User: What is the target, and where does the binder sit on it?

Model: The target is a CheW-like domain-containing protein from Alphaproteobacteria. The site is made mostly of strands, with a short helical stretch and nearby loops, and it mixes hydrophobic side chains with glutamates. All structures and outcomes here are computed rather than measured, so every effect on binding is a prediction.

User: The target sequence is: MSERSQYVTLGAAGELFAAPVESVQEILEARAIMRLPRSPENMLGMIDVRGQGIPVLDLRRTLNMPKGEDDESTRIIVLLVGRSEKKRILGLKTDRVYEVTFFDTEELEPAPEGAQDWQQNVIAGIGRRNGAFVTVLNLENLFEAMHPHVADKDMVTNSVVKYAQHAGII

The starting minibinder, 85 residues long, is: GYAIVPDGDYVKLFTFLLRKDKNGNPRPVLTVARILRADLDAGREVKVPTTISLKPSTVRVYDDDGSYFEIEVRDDIQYIRYHRR

How do they meet?

Model: Binder Ala3, Val5, Phe14, Leu30 and Val32 cover a surface that includes target Val8, Val21, Val24, Ile27 and Val100. Binder Lys12 hydrogen-bonds to the target backbone at Val21, Glu22 and Val24. Each candidate is made from and compared with the parent, the best design so far.

User: What does P6E do?

Model: Binder Pro6, in strand 1, has no steady target contact. The calculation rates the candidate about level with the parent, which stays. Glu6 also finds no partner, which may explain the tolerance despite some contact changes elsewhere.

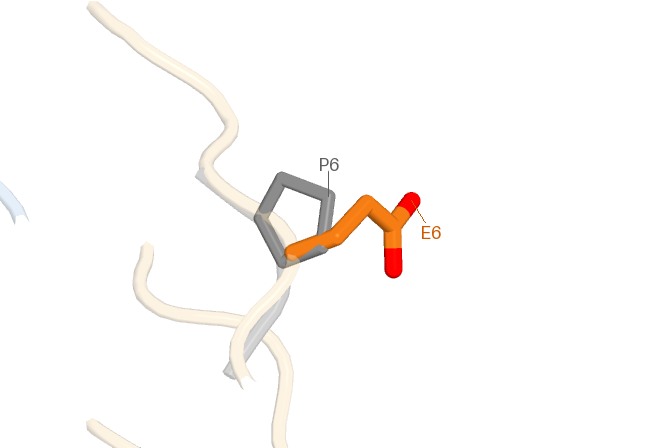
P6E is shown with the old side chain gray and the new one orange; target residues, blue in close-ups, are too distant to appear here. Each close-up shows one of several predicted models, with close polar atoms joined by dashes; the discussion ignores those that don't recur across predictions.

User: What about F14K/P28Y?

Model: Binder Phe14, in strand 2, nestles among target Val8, Val21, Val24 and Val100, while Pro28 in strand 3 rests against target Tyr98. The candidate is a far poorer predicted binder and is dropped. No reliable pose emerges. Burying a lysine among valines is probably costly, though the two mutations cannot be judged separately.

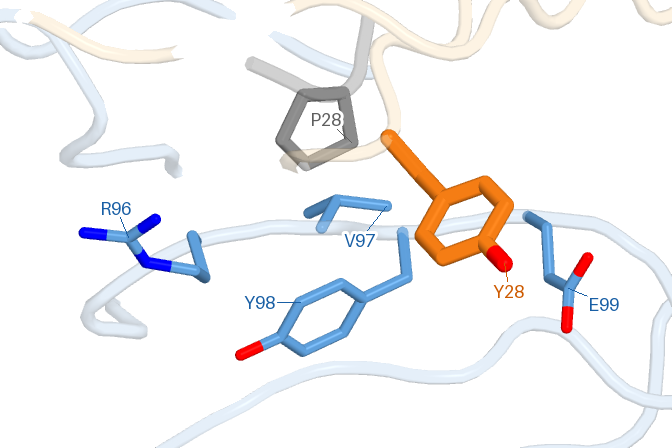
P28Y is overlaid on the parent's pose beside target Arg96, Val97, Tyr98 and Glu99.

User: And A3F/V29A?

Model: Binder Ala3, in strand 1, sits against target Val100, and Val29 in strand 3 only grazes target Tyr98. The calculation strongly disfavors the pair. The binder cannot be placed with confidence, so crowding by phenylalanine and lost strand support from valine are only possibilities.

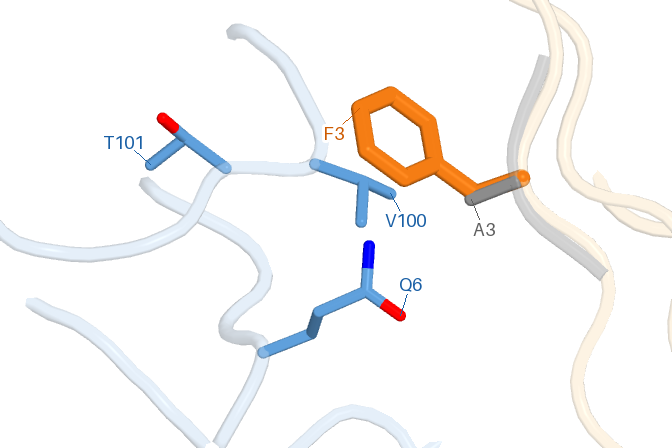
A3F is overlaid on the parent's pose near target Gln6, Val100 and Thr101.

User: How does F16Q fare?

Model: Binder Phe16, in strand 2, lies against target Glu99 and Val100. The candidate is a better predicted binder and becomes the parent. Gln16 hydrogen-bonds to the backbone of target Tyr98, suggesting that an amide satisfies a polar group that a phenyl ring cannot. Binder Leu30 also reaches target Val8, and the binder's Lys22 backbone bonds to target Glu72, while binder Arg27 and Pro28 lose contacts.

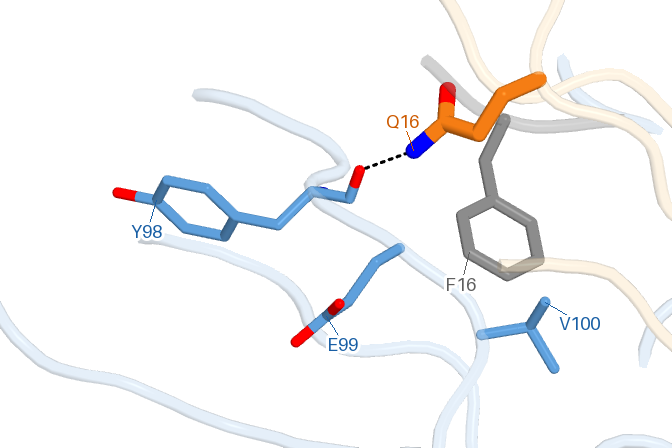
F16Q is shown with target Tyr98, Glu99 and Val100.

User: What happens with K20L/R60K?

Model: Neither binder Lys20 in strand 2 nor Arg60 in strand 5 steadily touches the target. Predicted binding is essentially unchanged, so the parent stays. The replacements also remain off the interface, and losing the backbone bond from binder Lys22 to target Glu72 seems to cost little.

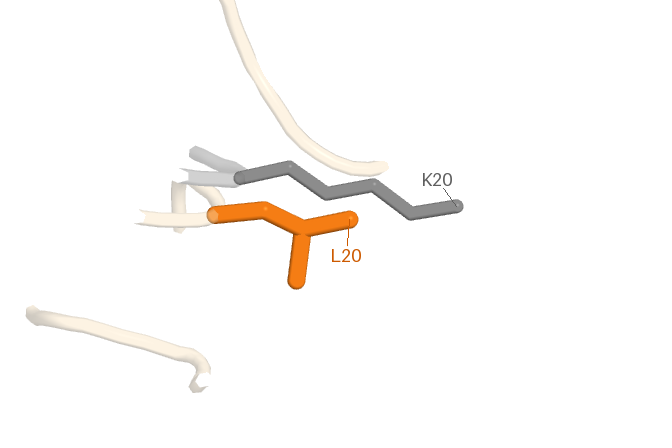
K20L is shown with no target residue close enough to draw.

User: And A3L/S53D?

Model: Binder Ala3 touches target Val100, and the backbone of binder Ser53, in a loop, bonds to target Glu29. This is expected to be a much weaker binder. Leu3 still meets Val100, but Asp53 loses its partner, and binder Gln16 loses its bond to target Tyr98. Leucine's bulk, repulsion between aspartate and Glu29, or both could be responsible.

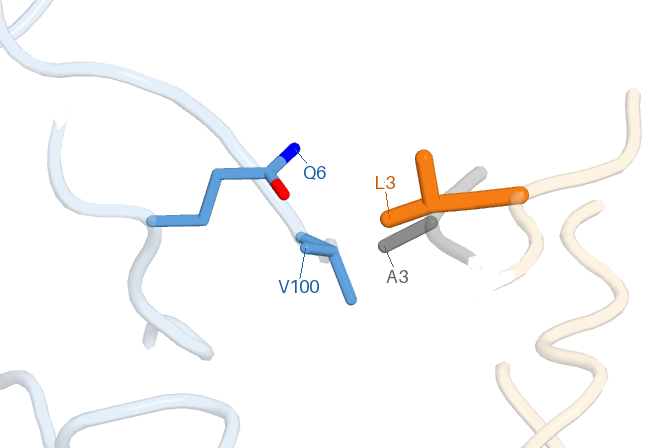
A3L is shown with target Gln6 and Val100.

User: What does A3M do?

Model: It replaces only binder Ala3, beside target Val100. The candidate is far inferior by the score. Met3 keeps that contact, but binder Gln16 loses its bond to target Tyr98 and binder Leu30 leaves target Val8. The longer side chain may disturb how neighboring strands settle onto the target.

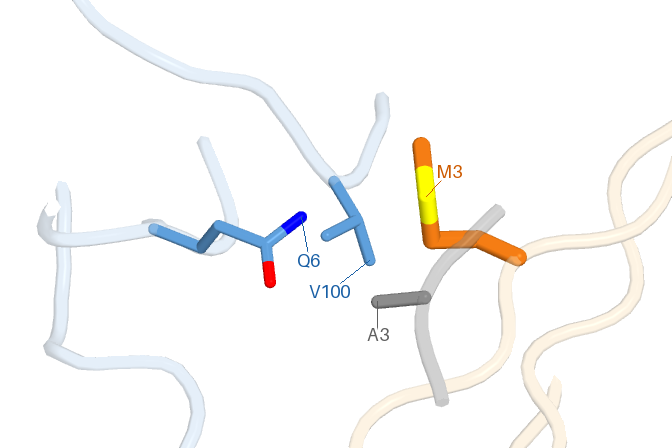
A3M appears beside target Gln6 and Val100.

User: What about D76G/Q78M?

Model: Binder Asp76, in a loop, and Gln78, in strand 7, make no lasting target contact. The pair is expected to enhance affinity and joins F16Q in the new parent. Neither new residue engages the target, but binder Thr51 gains a backbone-to-backbone hydrogen bond with target Glu29. An indirect adjustment of the fold is plausible, and neither mutation can be credited alone.

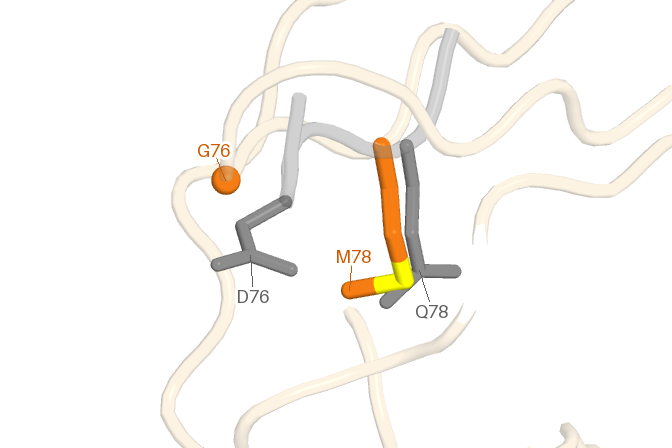
D76G/Q78M is shown with no target residue within drawing range.

User: How does R19E/K22E fare?

Model: Binder Arg19, in strand 2, forms a salt bridge with target Glu29 while lying near the like-charged target Arg75. Binder Lys22, in a loop, leans on target Glu72 and bonds to it through its backbone. The pair is expected to reduce affinity sharply and is discarded. The pose shifts, Glu19 has no steady partner, Glu22 sits near Glu72, and binder Gln16 and Thr51 lose contacts. Added negative charge probably suits this acidic region poorly.

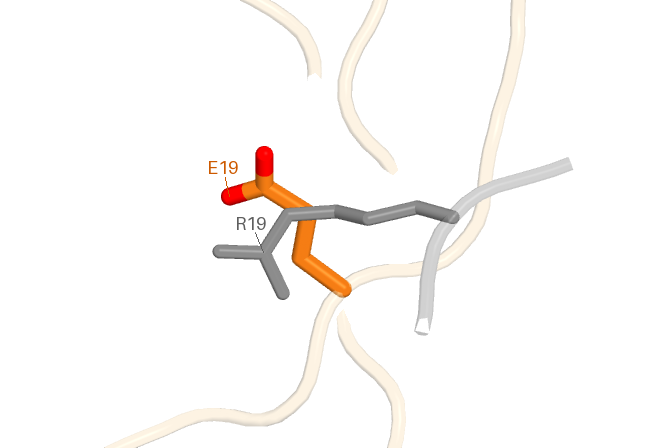
R19E is shown with the parent overlaid on the new pose and no target residue close enough to draw.

User: And L30Q?

Model: Binder Leu30, in strand 3, fits among target Val8, Ile27, Val97, Glu99 and Val100. The candidate is a much poorer predicted binder. It has no dependable pose, likely because a polar amide is hard to bury in this largely hydrophobic patch.

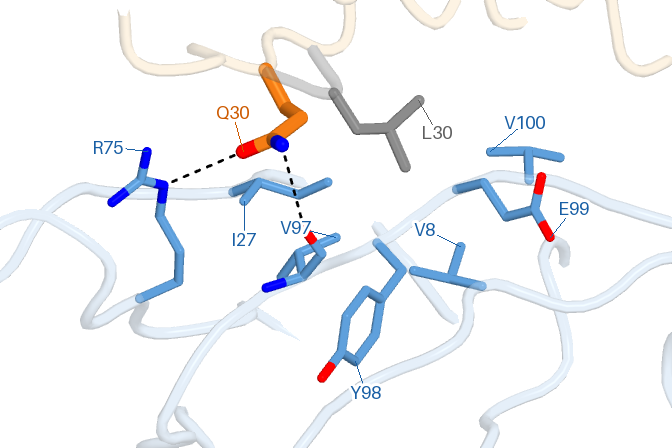
L30Q is shown with target residues including Val8, Ile27, Val97, Glu99 and Val100.

User: What happens with K22Q?

Model: Binder Lys22 meets target Glu72 through packing and a backbone hydrogen bond. The candidate is about equal by the score, and the parent stays. Gln22 keeps the backbone bond, suggesting that a positive charge is dispensable here.

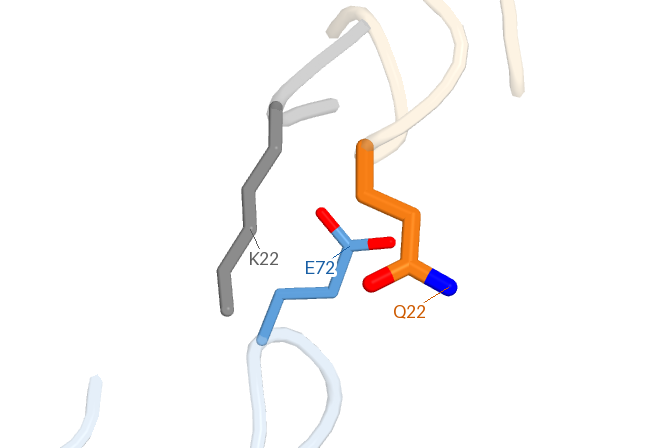
K22Q appears beside target Glu72.

User: What about L30H/T51F?

Model: Binder Leu30 fills the hydrophobic patch, while binder Thr51, in a loop, touches target Leu28 and bonds to the target backbone at Ile27 and Glu29. The candidate is heavily disfavored by the calculation. His30 retains only target Val97 and Glu99. Phe51 keeps the Glu29 bond and spreads over target Glu26, Leu28, Val49 and Arg50, but lacks the Ile27 bond. Binder Ala3 and Gln16 also lose contacts. Poorer filling at position 30 would agree with L30Q, although T51F may contribute.

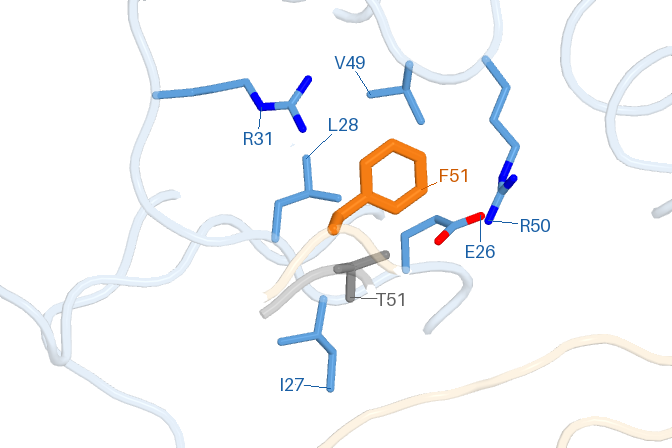
T51F is shown with target Glu26, Ile27, Leu28, Arg31, Val49 and Arg50.

User: What does V32N do?

Model: Binder Val32, in strand 3, presses against target Glu26 and Ile27. The candidate is expected to be a far weaker binder. No trustworthy pose is found. Asparagine is more polar and less suited to strands than valine, so both packing and strand shape may suffer.

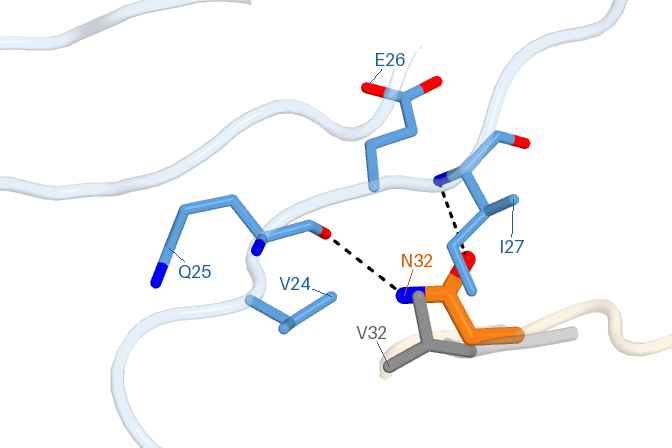
V32N is shown with target Val24, Gln25, Glu26 and Ile27.

User: And R34M?

Model: In the parent, binder Arg34 of strand 3 just brushes target Gln25. The mutation is expected to reduce affinity greatly. Met34 brushes Gln25 too, so local contacts do not explain the result. Farther off, binder Gln16 switches its bond from the target backbone at Tyr98 to Val100, and binder Arg19 loses its salt bridge.

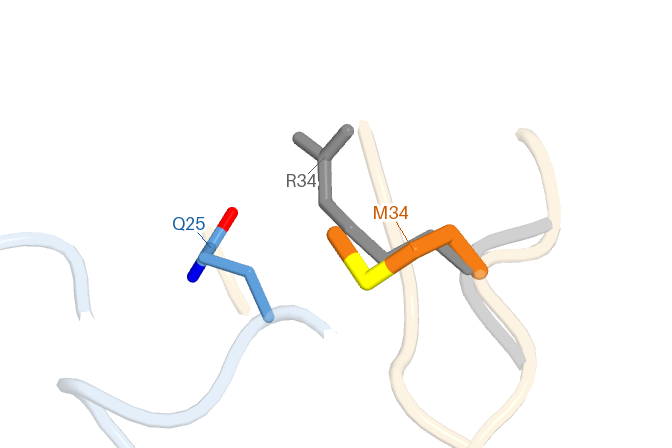
R34M appears beside target Gln25.

User: How does R27W/R34S fare?

Model: Both sit in binder strand 3, where Arg27 skims target Glu72 and Ser73, and Arg34 skims target Gln25. The candidate is far inferior by the score. Trp27 lies against target Glu72, Ser73 and Arg96, while Ser34 has no steady partner. The pose shifts, breaking polar contacts made by binder Lys12, Gln16 and Arg19. Those losses may outweigh the new packing, and R34M suggests that removing Arg34 could be costly in itself.

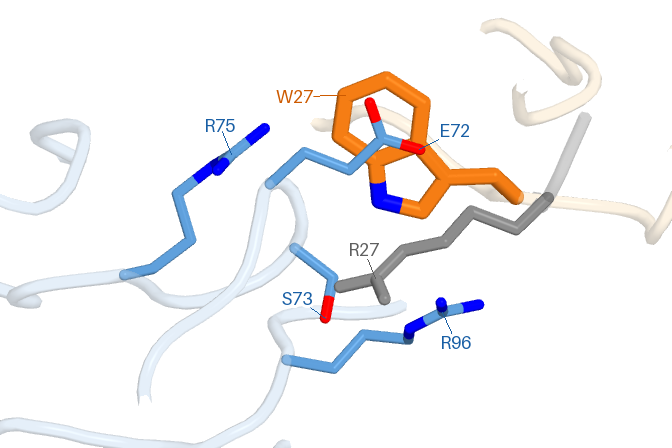
R27W is shown with target Glu72, Ser73, Arg75 and Arg96.

User: What about V59S/I71V?

Model: Binder Val59 in strand 5 and Ile71 in strand 6 lie off the interface. The calculation shows no clear preference, so the parent stays. The replacements also lack target contacts, which probably explains the tie, although binder Arg19 gains a bond to the backbone of target Glu72.

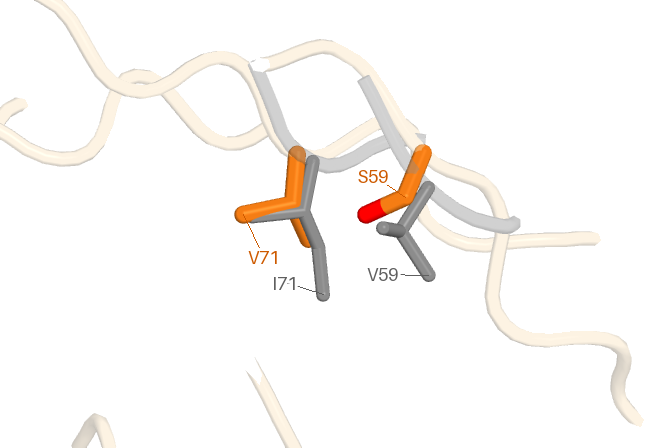
V59S/I71V is shown with no target residue near enough to appear.

User: And K22H/I52Q?

Model: Binder Lys22 contacts target Glu72, and binder Ile52, in a loop, rests on target Ile27, Glu29 and Arg75. Expected affinity is about the same, and the parent is kept. His22 adds a hydrogen bond to Glu72, while Gln52 touches Glu29 and bonds to Arg75. Binder Arg19 and Thr51 also trade contacts, with Arg19 giving up its salt bridge. Gains and losses appear to cancel.

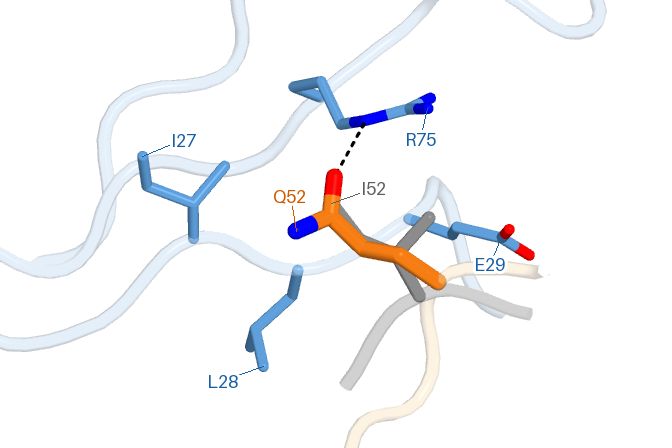
I52Q is shown with target Ile27, Leu28, Glu29 and Arg75.

User: What does A3Y do?

Model: Binder Ala3 sets its methyl group against target Val100. The candidate is a poorer predicted binder and is not kept. Tyr3 touches target Gln6 as well as Val100, while binder Lys22 loses its backbone bond to target Glu72. Space here seems limited, but size cannot be the whole explanation, since methionine costs its own parent more.

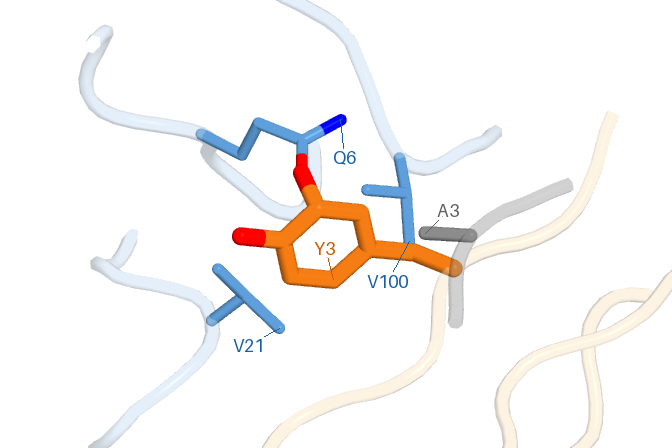
A3Y is shown with target Gln6, Val21 and Val100.

User: Which design is best overall?

Model: The one carrying F16Q/D76G/Q78M, a far better predicted binder than the start, with a confidently modelled interface.

Its sequence is: GYAIVPDGDYVKLFTQLLRKDKNGNPRPVLTVARILRADLDAGREVKVPTTISLKPSTVRVYDDDGSYFEIEVRDGIMYIRYHRR

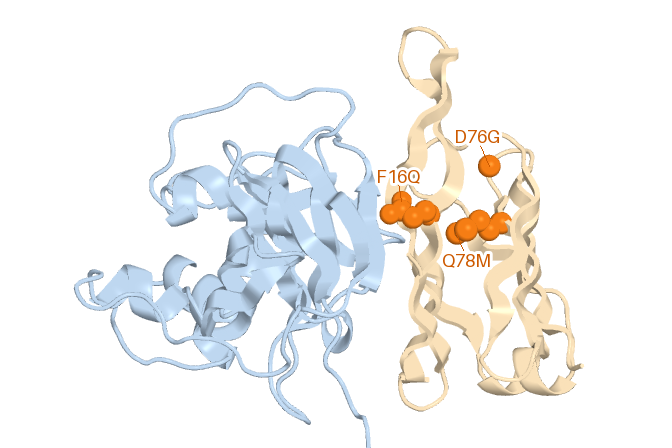
The final complex shows the target in pale blue and the binder in pale orange, with the F16Q/D76G/Q78M side chains as orange spheres.

User: What does this target want from a binder?

Model: The predictions favor a hydrophobic center, with binder Phe14, Leu30 and Val32 covering the target's valines and Ile27, flanked by binder Val5 and a small Ala3. Around it they favor hydrogen bonds to the target backbone, made by binder Lys12, Gln16 and Thr51, with the clearest evidence for glutamine beside target Tyr98. They also favor keeping binder Arg34 and the Gly76 and Met78 pair, for reasons that direct contacts leave unexplained.

Binder positions 22 and 52 appear to tolerate neutral polar side chains. The predictions argue against polar residues in the hydrophobic center, larger residues at binder position 3 and, judging from paired mutations, new acidic residues facing target Glu29 and Glu72.